# Side-chain replacements in a minibinder against a nuclear transport factor 2 family protein

The target is a nuclear transport factor 2 family protein, or one domain of it, from a Gemmatimonadales bacterium: MKQRFPLRALNRPMLCALVACSGSGESGRRAFPPARPPDLPDMERTELAASFVGHYLGALERLLHDSVIVQPPKPDSARQGPAAIRYLTDLATHTEATESRLQPSVMTPEGPFVFEQGMWELKIGDRPRLGRYTLRWRQTPNGWKVVLWSWSTFN

The starting design is a 79-residue minibinder: DLEKLIKKLEKIVEKYGKVNKYHANQIDDKVSLLIFFTSKKGKPLVVPLKIDLDDDDEDDVIKRFKKKLFKILEEDDNN

The predicted pose of the binder on its target:
């Protein structure tokens, strides 16, 4: 019987203490200049793209907003909510990509949203395929979520 | 075993950036591995690797991983 116990190096919920101590109330000096730019969904984009490789479908479930709109290229129709999530999950499952990257060229923050456009590269077999994409991200209490994903035909 | 191999791969990545996480999906003896890291330029990147636990030799897996990692790093350096 072998029991190896690592330890109790728990995470560190120290963020709460920090916020509470700063407590300048909620009236907020949000009009102050930020010491650093707001976070962007850069790691989330990497995870979202990677969902098309290796059946990393949990990323889709975590990153897609419940009301997400998915717009594949015509003649396919847009889908919303659970149907859109199911469509993307099926697509990721049936796409046998070995590489998948979303490479933004434009990112426009706007309130709790970030609009992003760029090129989506999928490598299937030995062939890279490229398509244009648009993502709209929304900041939520549970992190960044995708509320819109649209893409063109891959060439 | 797989966990020890993944830790070896993460140590290799740590020479070139900060490892964020990994994801492994195993069906039978085949594993699809993703290692996520942040490069020294601050860009989030991922190295995908397929491993056959029955057929692959560990040293060959590490060599394949390094080739993919260095290709990804080279593309990151190209702007």

The binder initially lays three strands against a target helix bearing Met43, Thr46, Glu47 and Ala50, and against the loop from Val53 to Tyr56. All structures and binding outcomes here are predicted, not measured. Each variant carries two replacements in the binder and is compared with the reference, the best design so far.

## 1. Positions 23 and 37

Histidine 23, which rests on target Tyr56, goes to glutamine, and phenylalanine 37, which has no steady target contact, to lysine. The variant is predicted to be severely impaired in binding. No reliable pose emerges; losing either ring could be responsible.

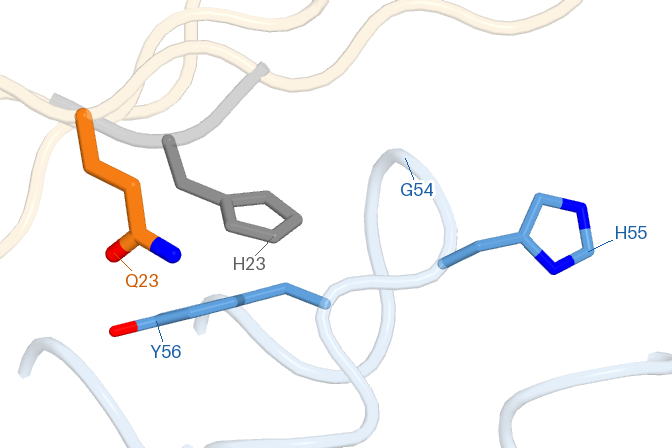
Histidine 23 to glutamine, overlaid on the reference pose near Gly54, His55 and Tyr56, with the old side chain gray, the new orange and the target blue. These views use one predicted model apiece and draw its polar contacts as dashes; the description keeps to bonds found in a majority of the models.

## 2. Positions 20 and 23

Asparagine 20, against target Met43, goes to isoleucine, and histidine 23, against Tyr56, to asparagine. The modelled grip tightens, and this variant becomes the reference. Both contacts persist, while a shift in pose lets binder Asn25 hydrogen-bond to the backbone of target Gly54 and His55. Isoleucine plausibly suits the nonpolar methionine, though neither replacement is tested alone.

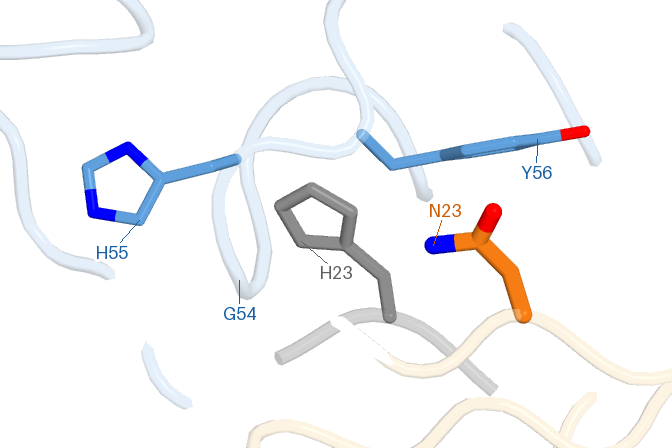
Histidine 23 to asparagine, beside target Gly54, His55 and Tyr56.

## 3. Positions 20 and 21

Isoleucine 20, on target Met43, goes to tyrosine, and lysine 21 to isoleucine. The lysine forms a salt bridge with target Glu47 and a hydrogen bond to Tyr56, despite lying near the like-charged Arg62. Per the model, the pair probably impairs recognition greatly. Tyr20 still meets Met43, but Ile21 only grazes Glu47, and losing the lysine's polar bonds is a likely cause. The shifted binder also gives up hydrogen bonds to target His55 and Thr46, while its Asp54 gains a salt bridge to Arg8.

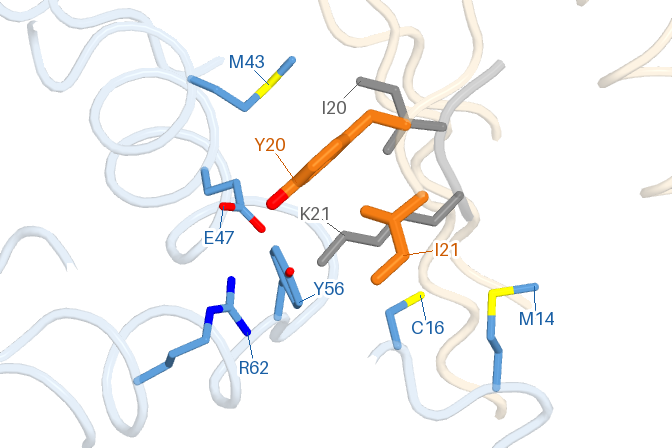
Lysine 21 to isoleucine and isoleucine 20 to tyrosine, near target Met43, Glu47 and Tyr56.

## 4. Positions 21 and 22

Lysine 21, the partner of target Glu47 and Tyr56, goes to valine, and tyrosine 22, without a steady contact, to methionine. Predicted binding is far inferior to the reference, with no dependable pose. Valine can make neither of the lysine's bonds, which may explain the loss.

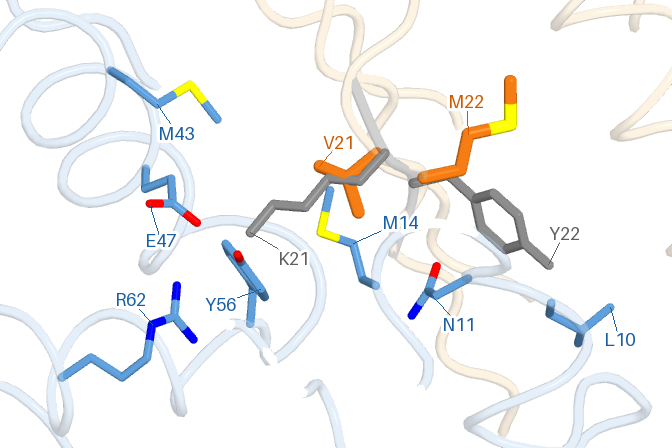
Lysine 21 to valine and tyrosine 22 to methionine, overlaid near target Glu47, Tyr56 and Arg62.

## 5. Positions 1 and 44

Aspartate 1, with no steady contact, goes to serine, and proline 44 to arginine. The proline lies against target Asp42 and Met43 and shares a backbone hydrogen bond with Thr46. Modelled binding drops sharply, and the pose is unresolved. A flexible arginine may fit poorly where a compact ring sat.

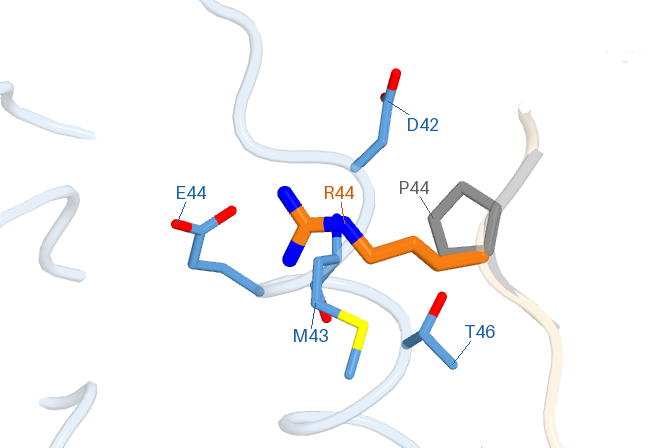
Proline 44 to arginine, overlaid near target Asp42, Met43 and Thr46.

## 6. Positions 22 and 44

Tyrosine 22, not a steady contact, goes to glutamate, and proline 44, on target Asp42 and Met43, to glutamate as well. The binder is predicted to be heavily impaired and cannot be placed reliably. Both charges fare badly at position 44, suggesting that proline's shape or rigidity matters, although the accompanying replacements may contribute.

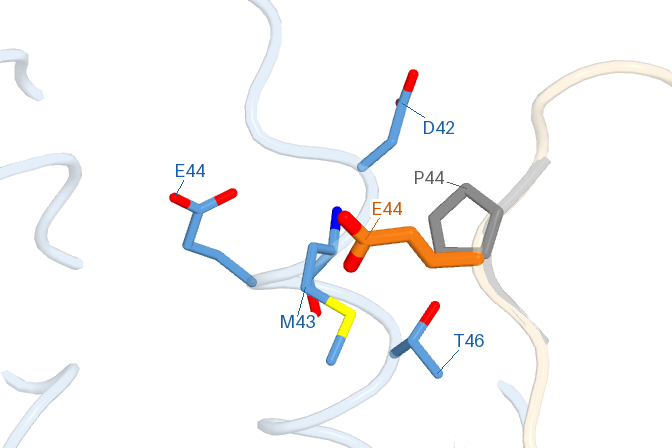
Proline 44 to glutamate, overlaid near target Asp42, Met43 and Glu44.

## 7. Positions 36 and 75

Phenylalanine 36, nestled among target Met43, Thr46, Glu47, Ala50 and Tyr56, goes to histidine. Glutamate 75, salt-bridged to target Arg101, goes to serine. The computed grip loosens drastically, leaving no credible pose. A smaller, polar ring presumably fills this central patch poorly, and serine cannot keep the salt bridge.

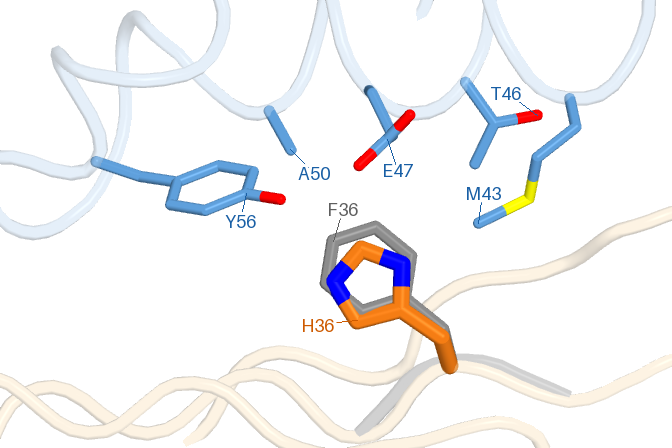
Phenylalanine 36 to histidine, overlaid near target Thr46, Ala50 and Tyr56.

## 8. Positions 2 and 25

Leucine 2, lacking steady contacts, goes to isoleucine, and asparagine 25, hydrogen-bonded to the backbone of target Gly54 and His55, to aspartate. Per the model, recognition probably suffers badly, and no pose is trustworthy. Aspartate keeps the shape but lacks the amide hydrogens that can bond to backbone carbonyls.

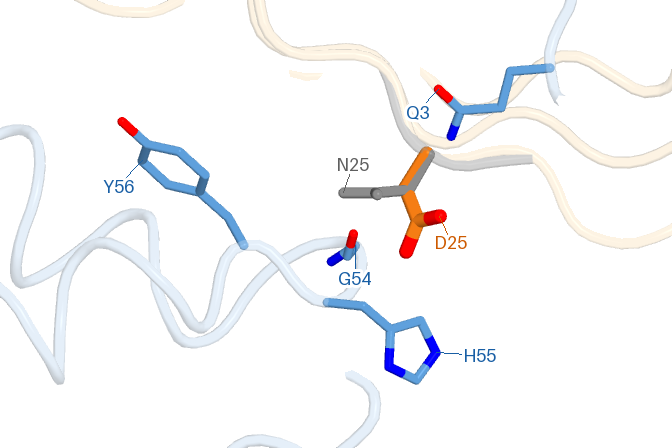
Asparagine 25 to aspartate, overlaid near target Gly54 and His55.

## 9. Positions 2 and 25

Leucine 2, outside the interface, now goes to glutamine, and asparagine 25, bonded to the target loop, to methionine. The variant is expected to bind far more weakly than the reference. Its placement is uncertain, perhaps because methionine offers the loop no comparable hydrogen bonds.

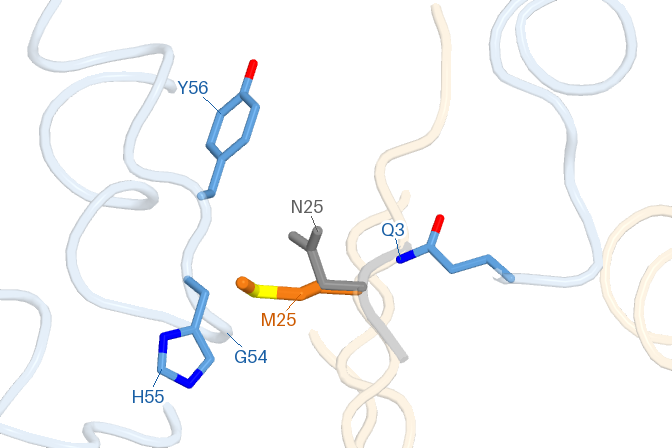
Asparagine 25 to methionine, overlaid near target Gly54 and His55.

## 10. Positions 22 and 25

Tyrosine 22, without a steady partner, goes to valine, and asparagine 25, which bonds to target Gly54 and His55, to serine. Predicted binding falls steeply, with no convincing pose. Serine may be too short to bridge the loop. The variants at position 25 together suggest that both the amide and its reach matter.

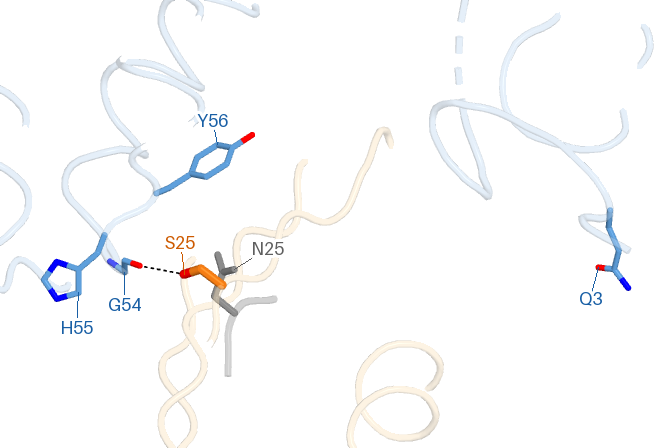
Asparagine 25 to serine, beside target Gly54 and His55.

## 11. Positions 21 and 23

Lysine 21, bonded to target Glu47 and Tyr56, goes to arginine, and asparagine 23, on Tyr56, to valine. Modelled binding is greatly impaired, and the pose is undetermined. Arginine keeps the charge, but its bulkier tip may sit badly near target Arg62; the valine could equally be responsible.

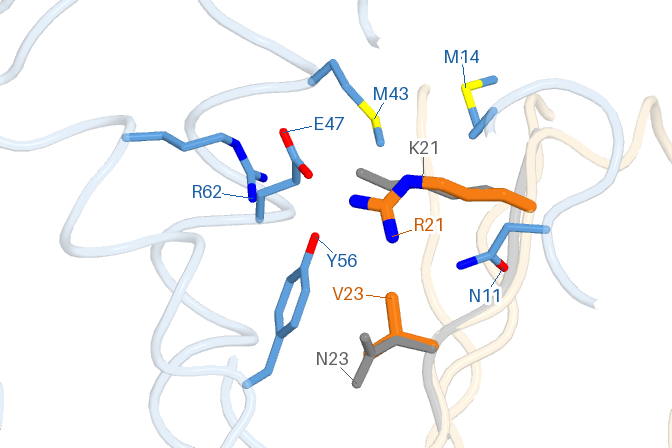
Lysine 21 to arginine and asparagine 23 to valine, overlaid near target Glu47, Tyr56 and Arg62.

## 12. Positions 45 and 50

Leucine 45, which brushes target Thr46, goes to lysine, and lysine 50, which brushes Thr98, to glutamine. The predicted grip tightens greatly, making this the reference. In the shifted pose Lys45 remains marginal, whereas Gln50 lies against Thr98 and hydrogen-bonds to its backbone. That new anchor is the likelier cause, though it is not isolated.

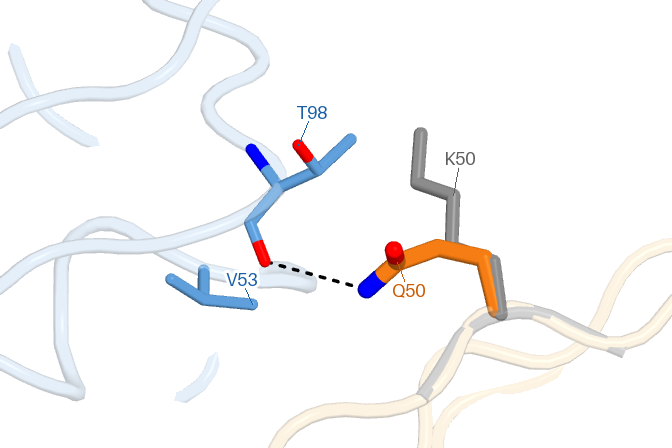
Lysine 50 to glutamine near target Val53 and Thr98, with the old binder overlaid on the new pose.

## 13. Positions 23 and 48

Asparagine 23, on target Tyr56, goes back to histidine, and proline 48, on Glu99, to threonine. Per the model, this probably enhances recognition, and both replacements are kept. The pose shifts, and His23, still on Tyr56, takes over the bond to the Gly54 backbone from binder Asn25. Thr48 touches target Val53 and bonds to the Thr98 backbone, so its combination of methyl and hydroxyl groups appears well suited here.

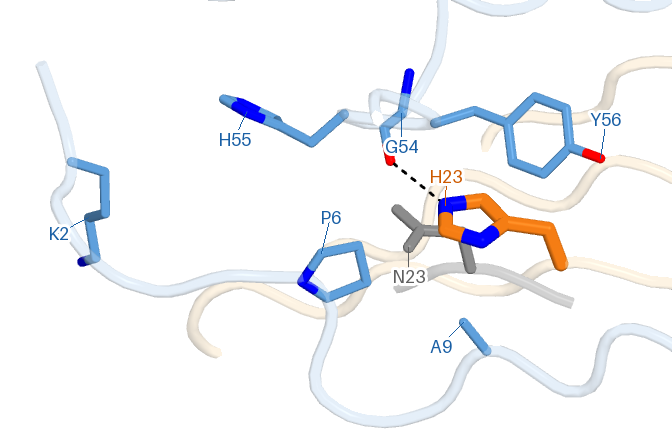
Asparagine 23 to histidine, beside target Gly54, His55 and Tyr56.

## 14. Positions 34 and 75

Leucine 34, against target Ala50, Val53 and Tyr56, goes to asparagine, and glutamate 75, paired with Arg101, to arginine. Predicted binding is inferior to the reference. Asn34 trades its packing for a hydrogen bond to the Val53 backbone, Arg75 meets a like charge in Arg101, and the shift costs binder His23 its bond to Gly54. Any of these could contribute.

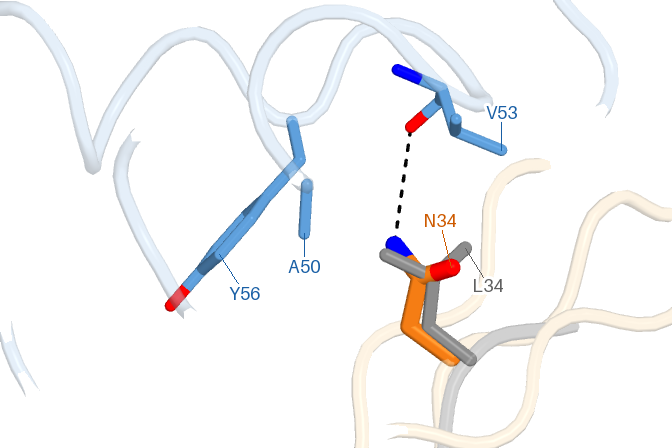
Leucine 34 to asparagine, beside target Ala50, Val53 and Tyr56.

## 15. Positions 10 and 34

Glutamate 10, with no steady contact, goes to serine, and leucine 34, on target Ala50, Val53 and Tyr56, to phenylalanine. Binding drops sharply in the model. Phe34 keeps those neighbours and adds Gly54, but its bulk seems to displace the binder. Binder His23 and Thr48 lose their bonds to the target backbone, although Asn25 regains its bond to Gly54.

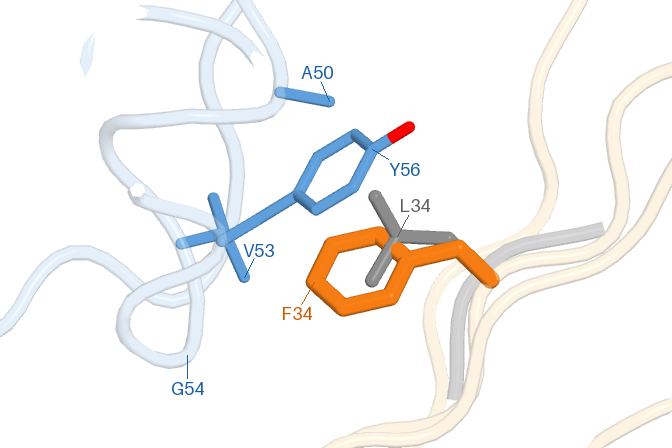
Leucine 34 to phenylalanine near target Ala50, Val53 and Tyr56, with the old binder overlaid on the new pose.

## 16. Positions 20 and 21

Isoleucine 20, on target Met43, goes to leucine, and lysine 21, salt-bridged to Glu47, to glutamine. The variant is predicted to be severely impaired. The pose shifts, yet Leu20 still touches Met43, and Gln21 hydrogen-bonds to Glu47 and Tyr56. Neutral hydrogen bonds apparently cannot stand in for the salt bridge.

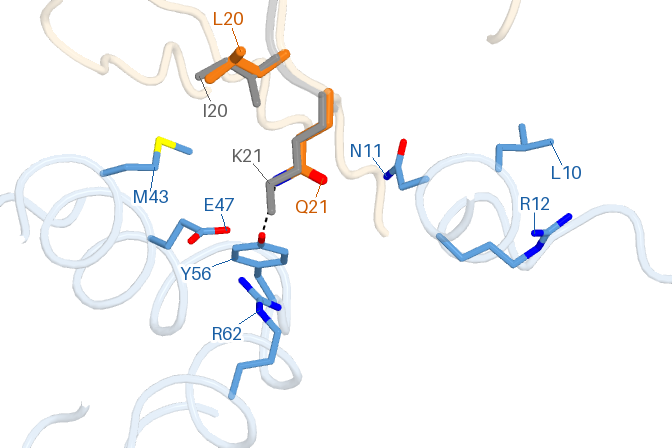
Lysine 21 to glutamine and isoleucine 20 to leucine, near target Met43, Glu47 and Tyr56.

## 17. Positions 24 and 68

Alanine 24, without a steady contact, goes to arginine, and lysine 68, salt-bridged to target Glu99, to serine. The modelled grip loosens, and the reference stands. Neither new residue holds the target in the shifted pose, so the missing salt bridge is the simplest explanation.

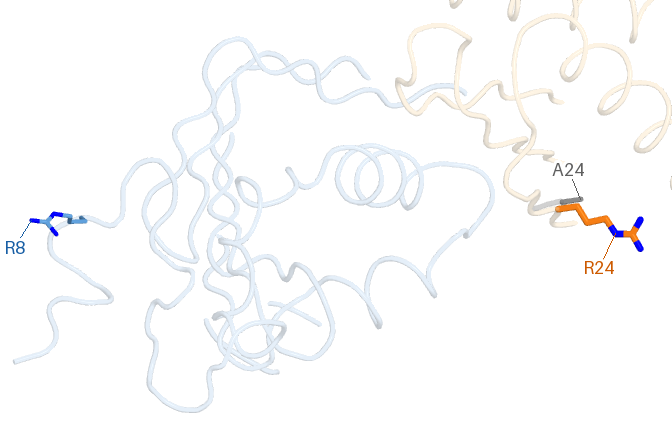
Alanine 24 to arginine, shown with target Arg8.

## What the predictions favor

The best design overall is variant 13: DLEKLIKKLEKIVEKYGKVIKYHANQIDDKVSLLIFFTSKKGKPKVVTLQIDLDDDDEDDVIKRFKKKLFKILEEDDNN

It differs from the start by Ile20, Lys45, Thr48 and Gln50, and is predicted to bind far better, with a confidently modelled interface.

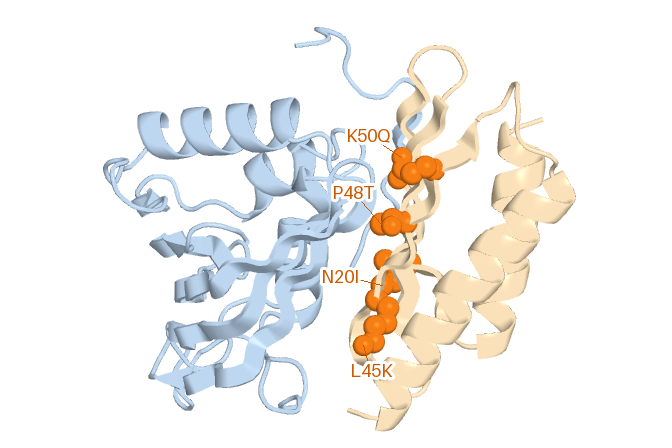
The final complex, with the target pale blue, the binder pale orange and side chains that differ from the start as orange spheres.

Because replacements come in pairs, the preferences at single positions are inferred. The predictions favor a nonpolar centre on the binder: Ile20 and Pro44 against target Met43, Val46 on Thr46, and Leu34 and Phe36 over Ala50 and Tyr56. Around it, the target's Gly54–His55 loop suits binder His23 and Asn25, while Thr98 suits the neutral polar Thr48 and Gln50. Binder Lys21 supplies a positive charge for target Glu47, and Glu3, Lys68 and Glu75 pair with target Arg8, Glu99 and Arg101, respectively.

The models argue against replacing Lys21 or Asn25, even with close relatives, and against a charge at position 44, a polar residue at 34 or 36, or extra bulk at 34. They also disfavor removing or reversing the charges that face target Glu99 and Arg101.